This site on 7,8-dihydroneopterin aldolase poses a mixed chemical problem. A binder has to cover exposed aromatic and aliphatic side chains, satisfy the backbone of a strand, and accommodate both acidic and basic residues close by.

Target sequence: MDIVYIRDLRIDTIIGIYDWEREVRQTVSIDLEMATDIRQAAATDDIQYALNYKAVSKRLISYVENRNALLVETLAEELAALIREEFQVPWLRLRLSKPGAVRGSRDVGLIIERGTKPAQASSE

Starting minibinder, 91 residues: EEFTESLDKNGELIVQNVEKPEERIHLRADLKEKAIYIDVNGHYILVSSSNVLETMKKLVKVFVKNEKQRKKINKKAEKAVKIAKELLKKQ

This is the structural model for those sequences.
Amino acid sequence: MDIVYIRDLRIDTIIGIYDWEREVRQTVSIDLEMATDIRQAAATDDIQYALNYKAVSKRLISYVENRNALLVETLAEELAALIREEFQVPWLRLRLSKPGAVRGSRDVGLIIERGTKPAQASSE
Amino acid sequence: EEFTESLDKNGELIVQNVEKPEERIHLRADLKEKAIYIDVNGHYILVSSSNVLETMKKLVKVFVKNEKQRKKINKKAEKAVKIAKELLKKQ
Repeated sequence: MDIVYIRDLRIDTIIGIYDWEREVRQTVSIDLEMATDIRQAAATDDIQYALNYKAVSKRLISYVENRNALLVETLAEELAALIREEFQVPWLRLRLSKPGAVRGSRDVGLIIERGTKPAQASSE
Repeated sequence: EEFTESLDKNGELIVQNVEKPEERIHLRADLKEKAIYIDVNGHYILVSSSNVLETMKKLVKVFVKNEKQRKKINKKAEKAVKIAKELLKKQ
């Protein structure tokens, strides 16, 4: 199973349940790992066979910037479903975090896995 | 309600409710993380450098009801953000 990934994609959004949180934009960070098979793209040197991580990133940015969710859980579930469906990703692991949300921590957030990992090598 | 405001030479600004000290807005530059953080009542958020002043003004409006106090605090917030940004550039 090969992985195409996006790491530390930073997006400004409204997130959180406190009244003051609804009034300000704060930065969230996304790590995304997407199961794929890179062998056809590699064998042909042809971008049409590669997972379009640029398009994925643009889609994540536009959704998160405008969603203004209350809960990080809701945002993460919606992102996972969106990417799996629109980009035909069979499995992904998504980390959604708030950098520095707790004093002394680098970040605080959640990690979800959704979908089914494809069989290695023989299926693609 | 009455708020105090203190600004130091490193651009660290604390705006705090006199009667409820847990109600506070604390802006600081973090040199280790090379970022500007705002602590609102113990909840830290990361704010992009381009949005920091606007964010501070919105938070002051949420918590500080007296318009004269808001003007005084916002003037210090402008100074604090300028100092914090300059401090991070020297990194």

At the start, the binder's fifth strand pairs with target Thr27, while side chains from its sheet and first helix gather around target Trp20 and Val24. All structures and effects described here come from computational prediction, not measurement.

## Step 1: positions 47 and 58

Tyrosine in place of both Val47 and Lys58 in the binder is predicted to be strongly deleterious. Val47, on the fifth strand, only grazes target Arg25 and Thr27, and helical Lys58 grazes target Glu23 and Val24. The variant has no reliably modelled binding mode, possibly because the rings need more room. The starting design remains the baseline.

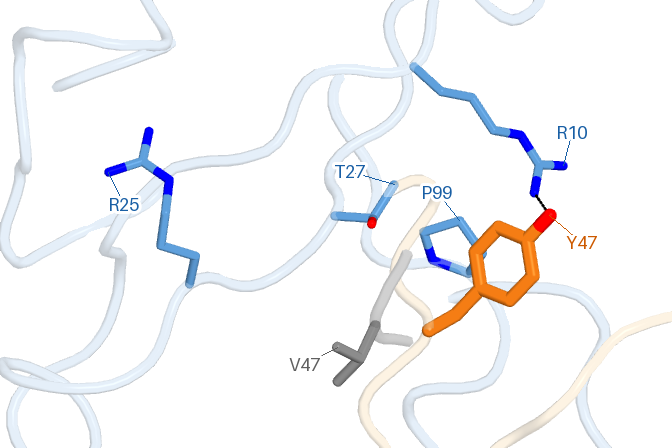
Tyrosine in place of Val47, with the old side chain in gray, the new one in orange, and target Arg10, Arg25, Thr27 and Pro99 in blue. These views use one predicted model apiece and draw its polar contacts as dashes; the discussion ignores those that don't recur across predictions.

## Step 2: positions 16 and 48

With lysine in place of Gln16 and arginine in place of Ser48, the predicted effect is neutral. Position 16 stays out of the interface. Loop residue 48 trades its hydrogen bond to target Asp12 for a salt bridge, but binder Asn51 loses its own bond to that aspartate. Gain and loss may cancel, and neither edit is kept.

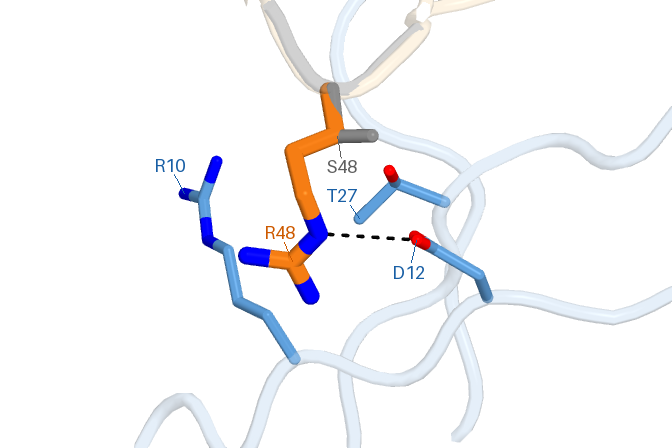
Arginine in place of Ser48, beside target Arg10, Asp12 and Thr27.

## Step 3: positions 44 and 59

Phenylalanine in place of Tyr44, with methionine in place of Leu59, is expected to reduce affinity sharply. In the baseline, Tyr44 lies against target Ala101 and hydrogen-bonds to Arg103, while Leu59 covers target Trp20 and Val24. The edits remove a hydroxyl and a branched side chain, but without a dependable structure the cause is unclear. Both are dropped.

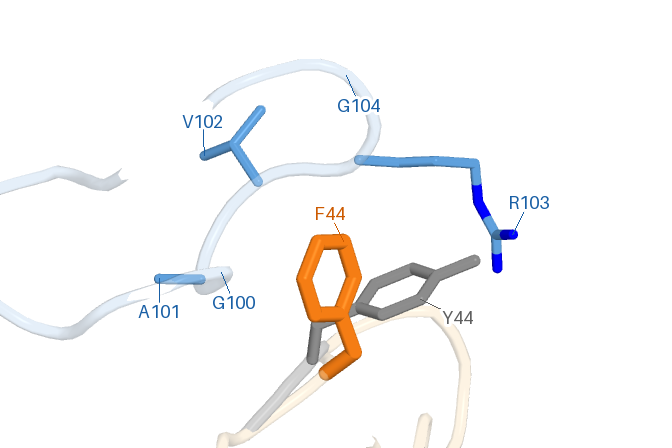
Phenylalanine in place of Tyr44, near target residues Gly100 to Gly104.

## Step 4: positions 44 and 63

Glutamate in place of Tyr44 and tyrosine in place of Phe63 are together predicted to be neutral. Glu44 only brushes the target loop that tyrosine contacted, while Tyr63 still meets target Trp20. A new backbone hydrogen bond between binder Ser48 and target Thr27 may compensate. The baseline is unchanged.

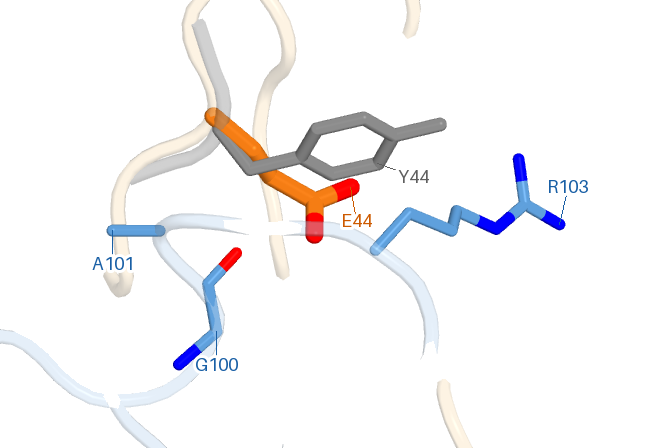
Glutamate in place of Tyr44, with target Gly100, Ala101 and Arg103.

## Step 5: positions 2 and 3

Asparagine in place of Glu2 and tyrosine in place of Phe3 leave expected affinity about the same. Neither of these N-terminal positions makes lasting contact with the target before or after, which probably explains the indifference. The edits are not retained.

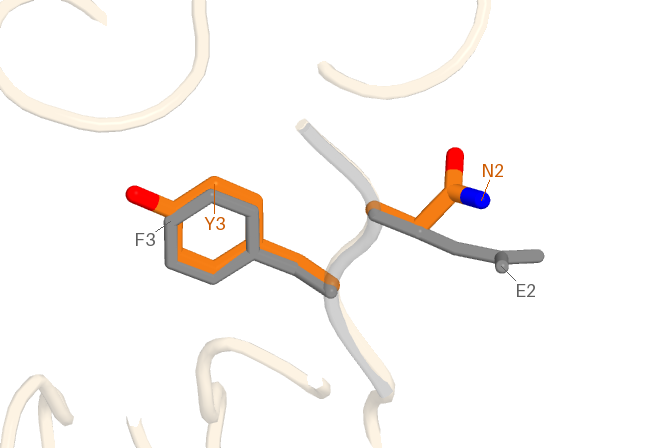
Asparagine in place of Glu2 and tyrosine in place of Phe3, with no target residue near enough to show.

## Step 6: positions 37 and 44

For serine in place of Tyr37 and phenylalanine in place of Tyr44, the predicted effect is negative. On the fourth strand, the short serine gives up tyrosine's contact with target Gly100. Phe44 now touches that glycine and makes a backbone hydrogen bond with target Ala101, and binder Glu33 gains a salt bridge to target Arg10. However, binder Leu46 loses its packing against target Thr27. The losses seem to dominate, and the baseline stands.

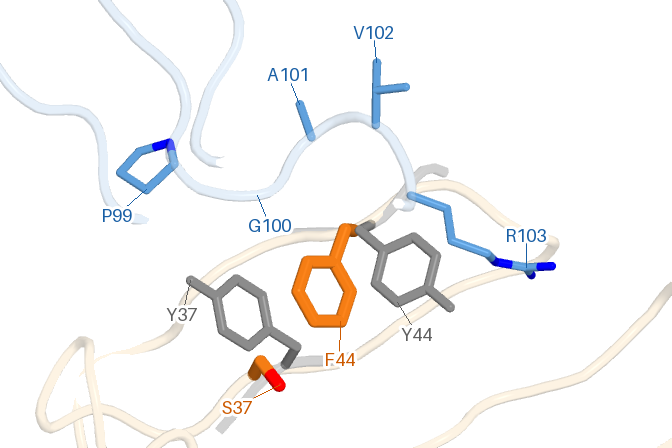
Serine in place of Tyr37 and phenylalanine in place of Tyr44, along target Pro99 to Arg103.

## Step 7: positions 45 and 58

Lysine in place of Ile45, with glutamate in place of Lys58, is predicted to be highly deleterious. Ile45 nestles against target Trp20 and Gln26; lysine keeps only the tryptophan contact. The binder shifts, and although its Glu54 and Glu58 form salt bridges with target Arg25, its Leu46 loses backbone pairing with target Thr27. A charge in the hydrophobic cluster plausibly unsettles the strand. Neither edit is kept.

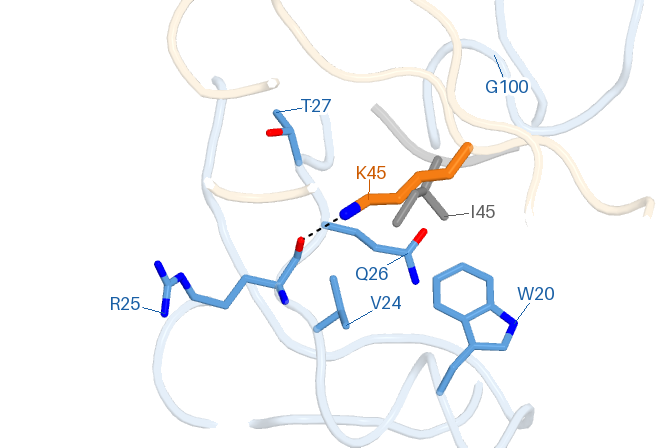
Lysine in place of Ile45, among target Trp20, Val24, Gln26 and Thr27.

## Step 8: positions 47 and 55

Phenylalanine in place of Val47 and valine in place of Thr55 are expected to reduce affinity greatly. Val47 originally skims the target, and helical Thr55 rests on target Val24; the variant cannot be placed with confidence. The parallel with step 1 suggests little room for a ring at 47, though neither step isolates that edit. The baseline holds.

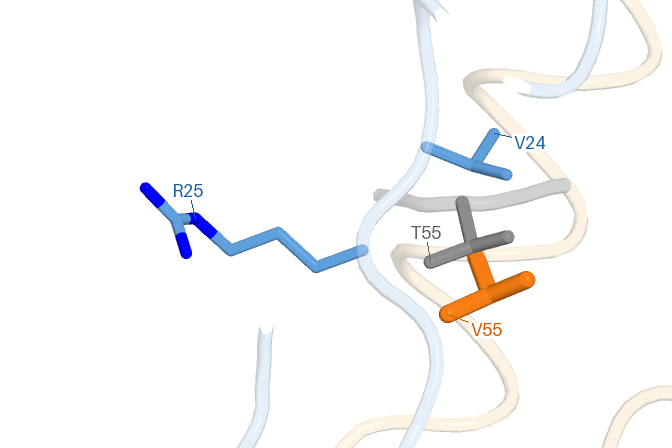
Valine in place of Thr55, next to target Val24 and Arg25.

## Step 9: positions 39 and 58

With asparagine in place of Asp39 and glutamate in place of Lys58, the predicted effect is negative. Neither residue at 39 engages the target steadily here. Glu58 brings a negative charge close to target Glu23, so repulsion is a reasonable explanation. Both edits are discarded.

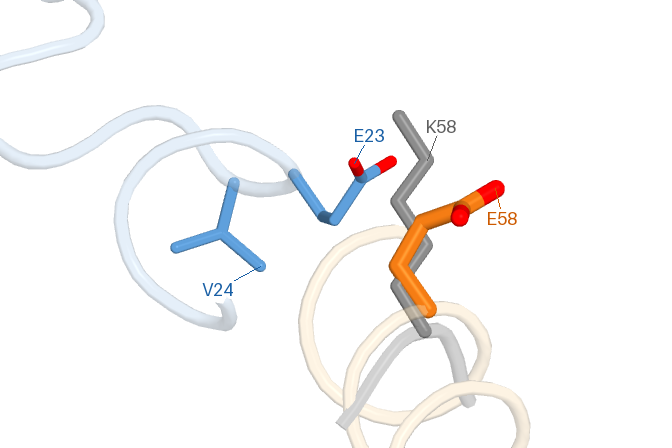
Glutamate in place of Lys58, near target Glu23 and Val24.

## Step 10: positions 35 and 44

Arginine in place of Ala35, with glutamine in place of Tyr44, is predicted to be beneficial. Gln44 exchanges tyrosine's contacts with target Ala101 and Arg103 for a hydrogen bond to the backbone of Gly100, a natural partner for a flexible amide. Arg35, on the fourth strand, approaches the like-charged target Arg10, which does not explain a gain. The two edits cannot be separated, and both enter the baseline.

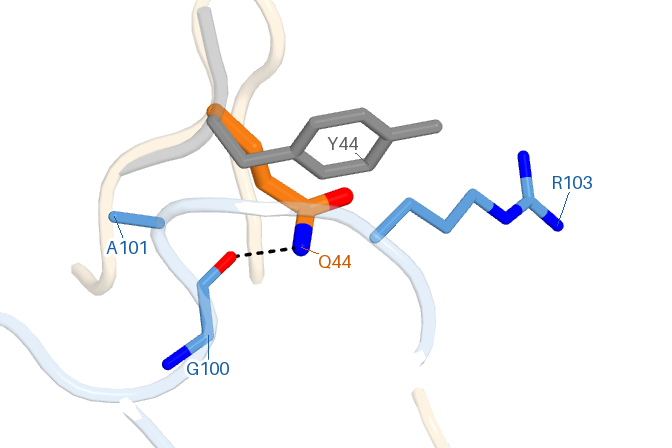
Glutamine in place of Tyr44, beside target Gly100, Ala101 and Arg103.

## Step 11: positions 44 and 62

Tyrosine in place of Gln44 and phenylalanine in place of Val62 are expected to reduce affinity. Tyrosine again lies against target Ala101 and Arg103 but forfeits the bond to Gly100. On the helix, Phe62 reaches target Asp19 and Trp20 as well as Glu23. The lost bond or the extra bulk beside acidic residues could be responsible. The step 10 design stays the baseline.

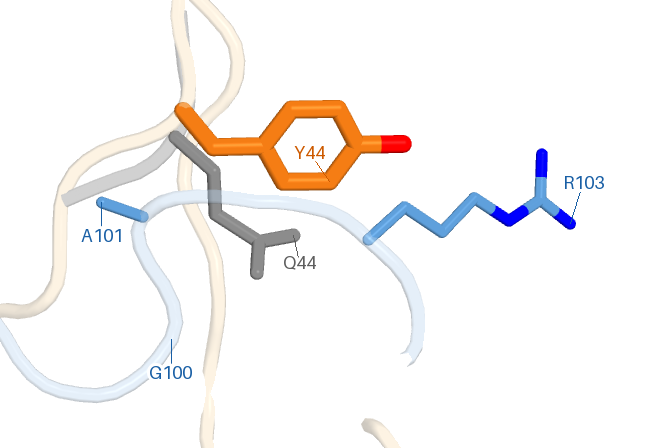
Tyrosine in place of Gln44, with target Gly100, Ala101 and Arg103.

## Step 12: positions 40 and 43

Alanine in place of Val40 and methionine in place of His43 have a strongly negative predicted effect. Ala40 still touches target Trp20, though with a smaller side chain. Met43 contacts target Tyr18 and Trp20 but lacks histidine's hydrogen bond to Tyr18. Thinner packing, the missing bond or both may account for the result, and the edits are dropped.

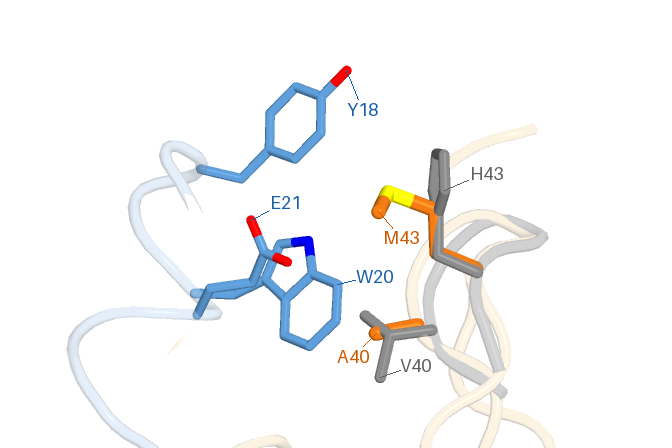
Alanine in place of Val40 and methionine in place of His43, around target Tyr18, Trp20 and Glu21.

## Step 13: positions 46 and 50

Methionine in place of Leu46, with lysine in place of Ser50, is expected to enhance affinity. Met46 preserves the backbone pairing with target Thr27 and the packing against Thr27 and Pro99, and its longer chain also reaches target Arg10. Helical Lys50 only grazes target Asp12. Binder Arg35 now lies along target Pro99 and bonds to the backbone of Arg106, which also forms a salt bridge with binder Glu33. This wider interface may explain the gain, and both edits join the baseline.

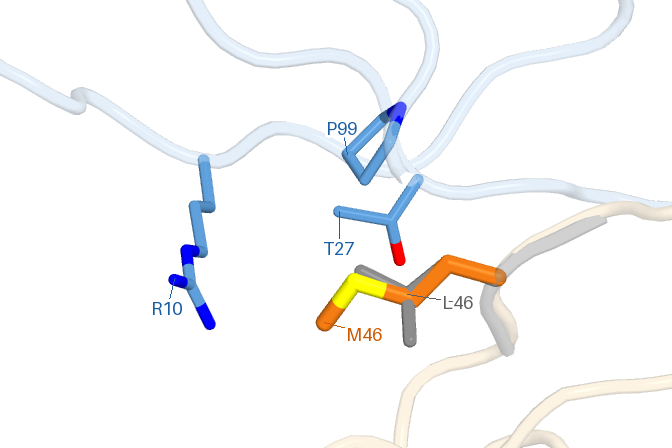
Methionine in place of Leu46, among target Arg10, Thr27 and Pro99.

## Step 14: positions 35 and 45

Tyrosine in place of Arg35 and tryptophan in place of Ile45 are predicted to be severely deleterious. Tyr35 loses the bond to target Arg106 and scarcely reaches Pro99. Trp45 adds contact with target Val24, and its strand neighbours gain contacts too. Yet binder Asp39 loses a salt bridge to target Arg103, and binder Ser48 its bond to target Thr27, perhaps because the bulky indole distorts the fit. Neither edit is kept.

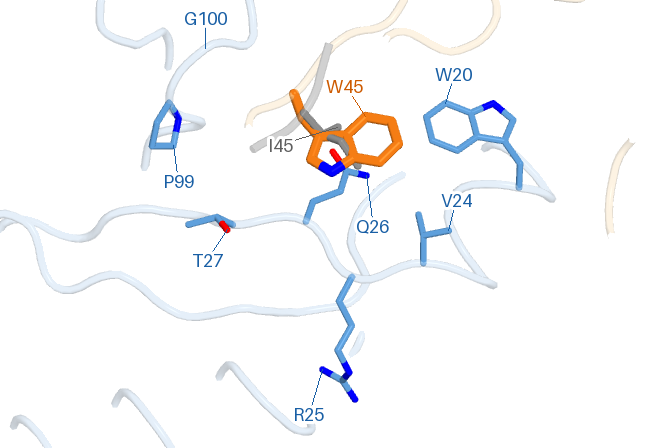
Tryptophan in place of Ile45, near target Trp20, Val24, Gln26 and Thr27.

## Step 15: positions 35 and 44

With alanine in place of Arg35 and tyrosine in place of Gln44, the predicted effect is strongly negative. Alanine cannot reach target Pro99 or Arg106, and tyrosine touches target Gly100 without hydrogen-bonding to it. This reversal of step 10 supports the value of the pair without showing which member matters more. Arg35 and Gln44 stay.

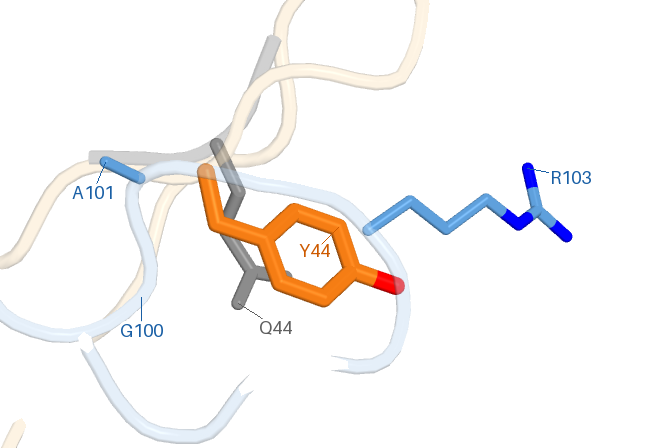
Tyrosine in place of Gln44, alongside target Gly100, Ala101 and Arg103.

## Step 16: positions 48 and 55

Histidine in place of Ser48 and tryptophan in place of Thr55 are expected to reduce affinity. Trp55 keeps the contact with target Val24 and adds packing and a backbone hydrogen bond at Arg25. His48, however, loses serine's bonds to target Asp12 and Thr27, and binder Asn51 also releases Asp12. That polar network appears to outweigh the new contacts, and the baseline is unchanged.

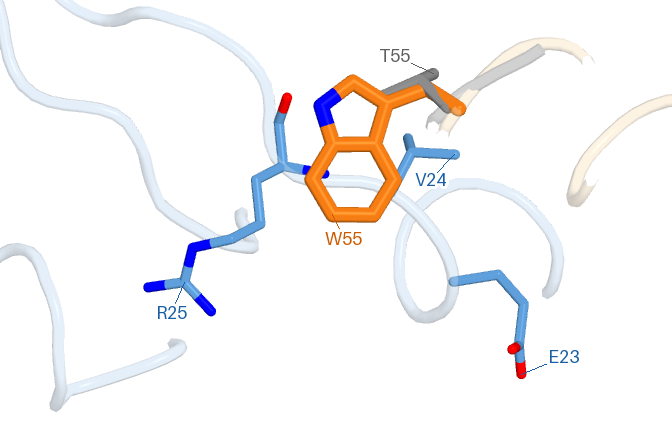
Tryptophan in place of Thr55, beside target Glu23, Val24 and Arg25.

## What the predictions favor

The best design overall comes from step 13 and carries Arg35, Gln44, Met46 and Lys50. Its predicted improvement over the start is large, and its interface is modelled with confidence.

Final sequence: EEFTESLDKNGELIVQNVEKPEERIHLRADLKEKRIYIDVNGHQIMVSSKNVLETMKKLVKVFVKNEKQRKKINKKAEKAVKIAKELLKKQ

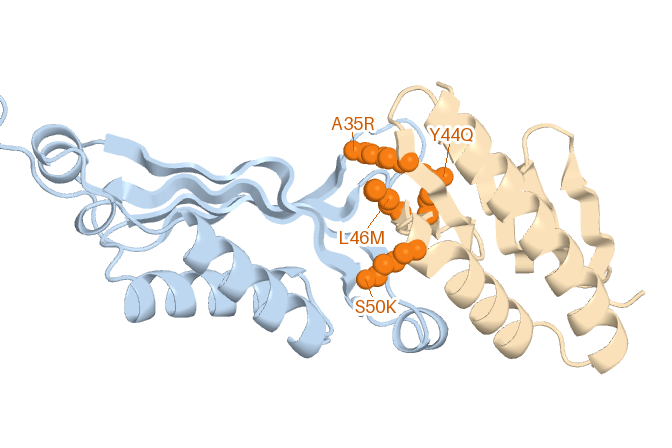
The final complex, with the target in pale blue, the binder in pale orange and side chains that differ from the start as orange spheres.

Because every edit comes paired with another, preferences at single positions are inferences. The predictions favor a binder strand paired with target Thr27 through residue 46, where methionine can also span target Arg10 and Pro99. Around target Trp20 and Val24 they favor a hydrophobic cluster of binder Val40, Ile45, Leu59 and an aromatic residue at 63, with His43 against target Tyr18.

At the margins, the favored binder offers small hydrogen-bonding residues at 48 and 51 for target Asp12, and Tyr37 and Gln44 for target Gly100. Its long Arg35 reaches target Pro99 and the Arg106 backbone, while acidic residues at 33 and 39 pair with target Arg106 and Arg103.

The changes to avoid, judging from the disfavored variants, are aromatic rings at 47, charge or great bulk at 45, and an acid at 58 near target Glu23. Added contacts tend not to help in these predictions when they cost the hydrogen bonds to target Thr27.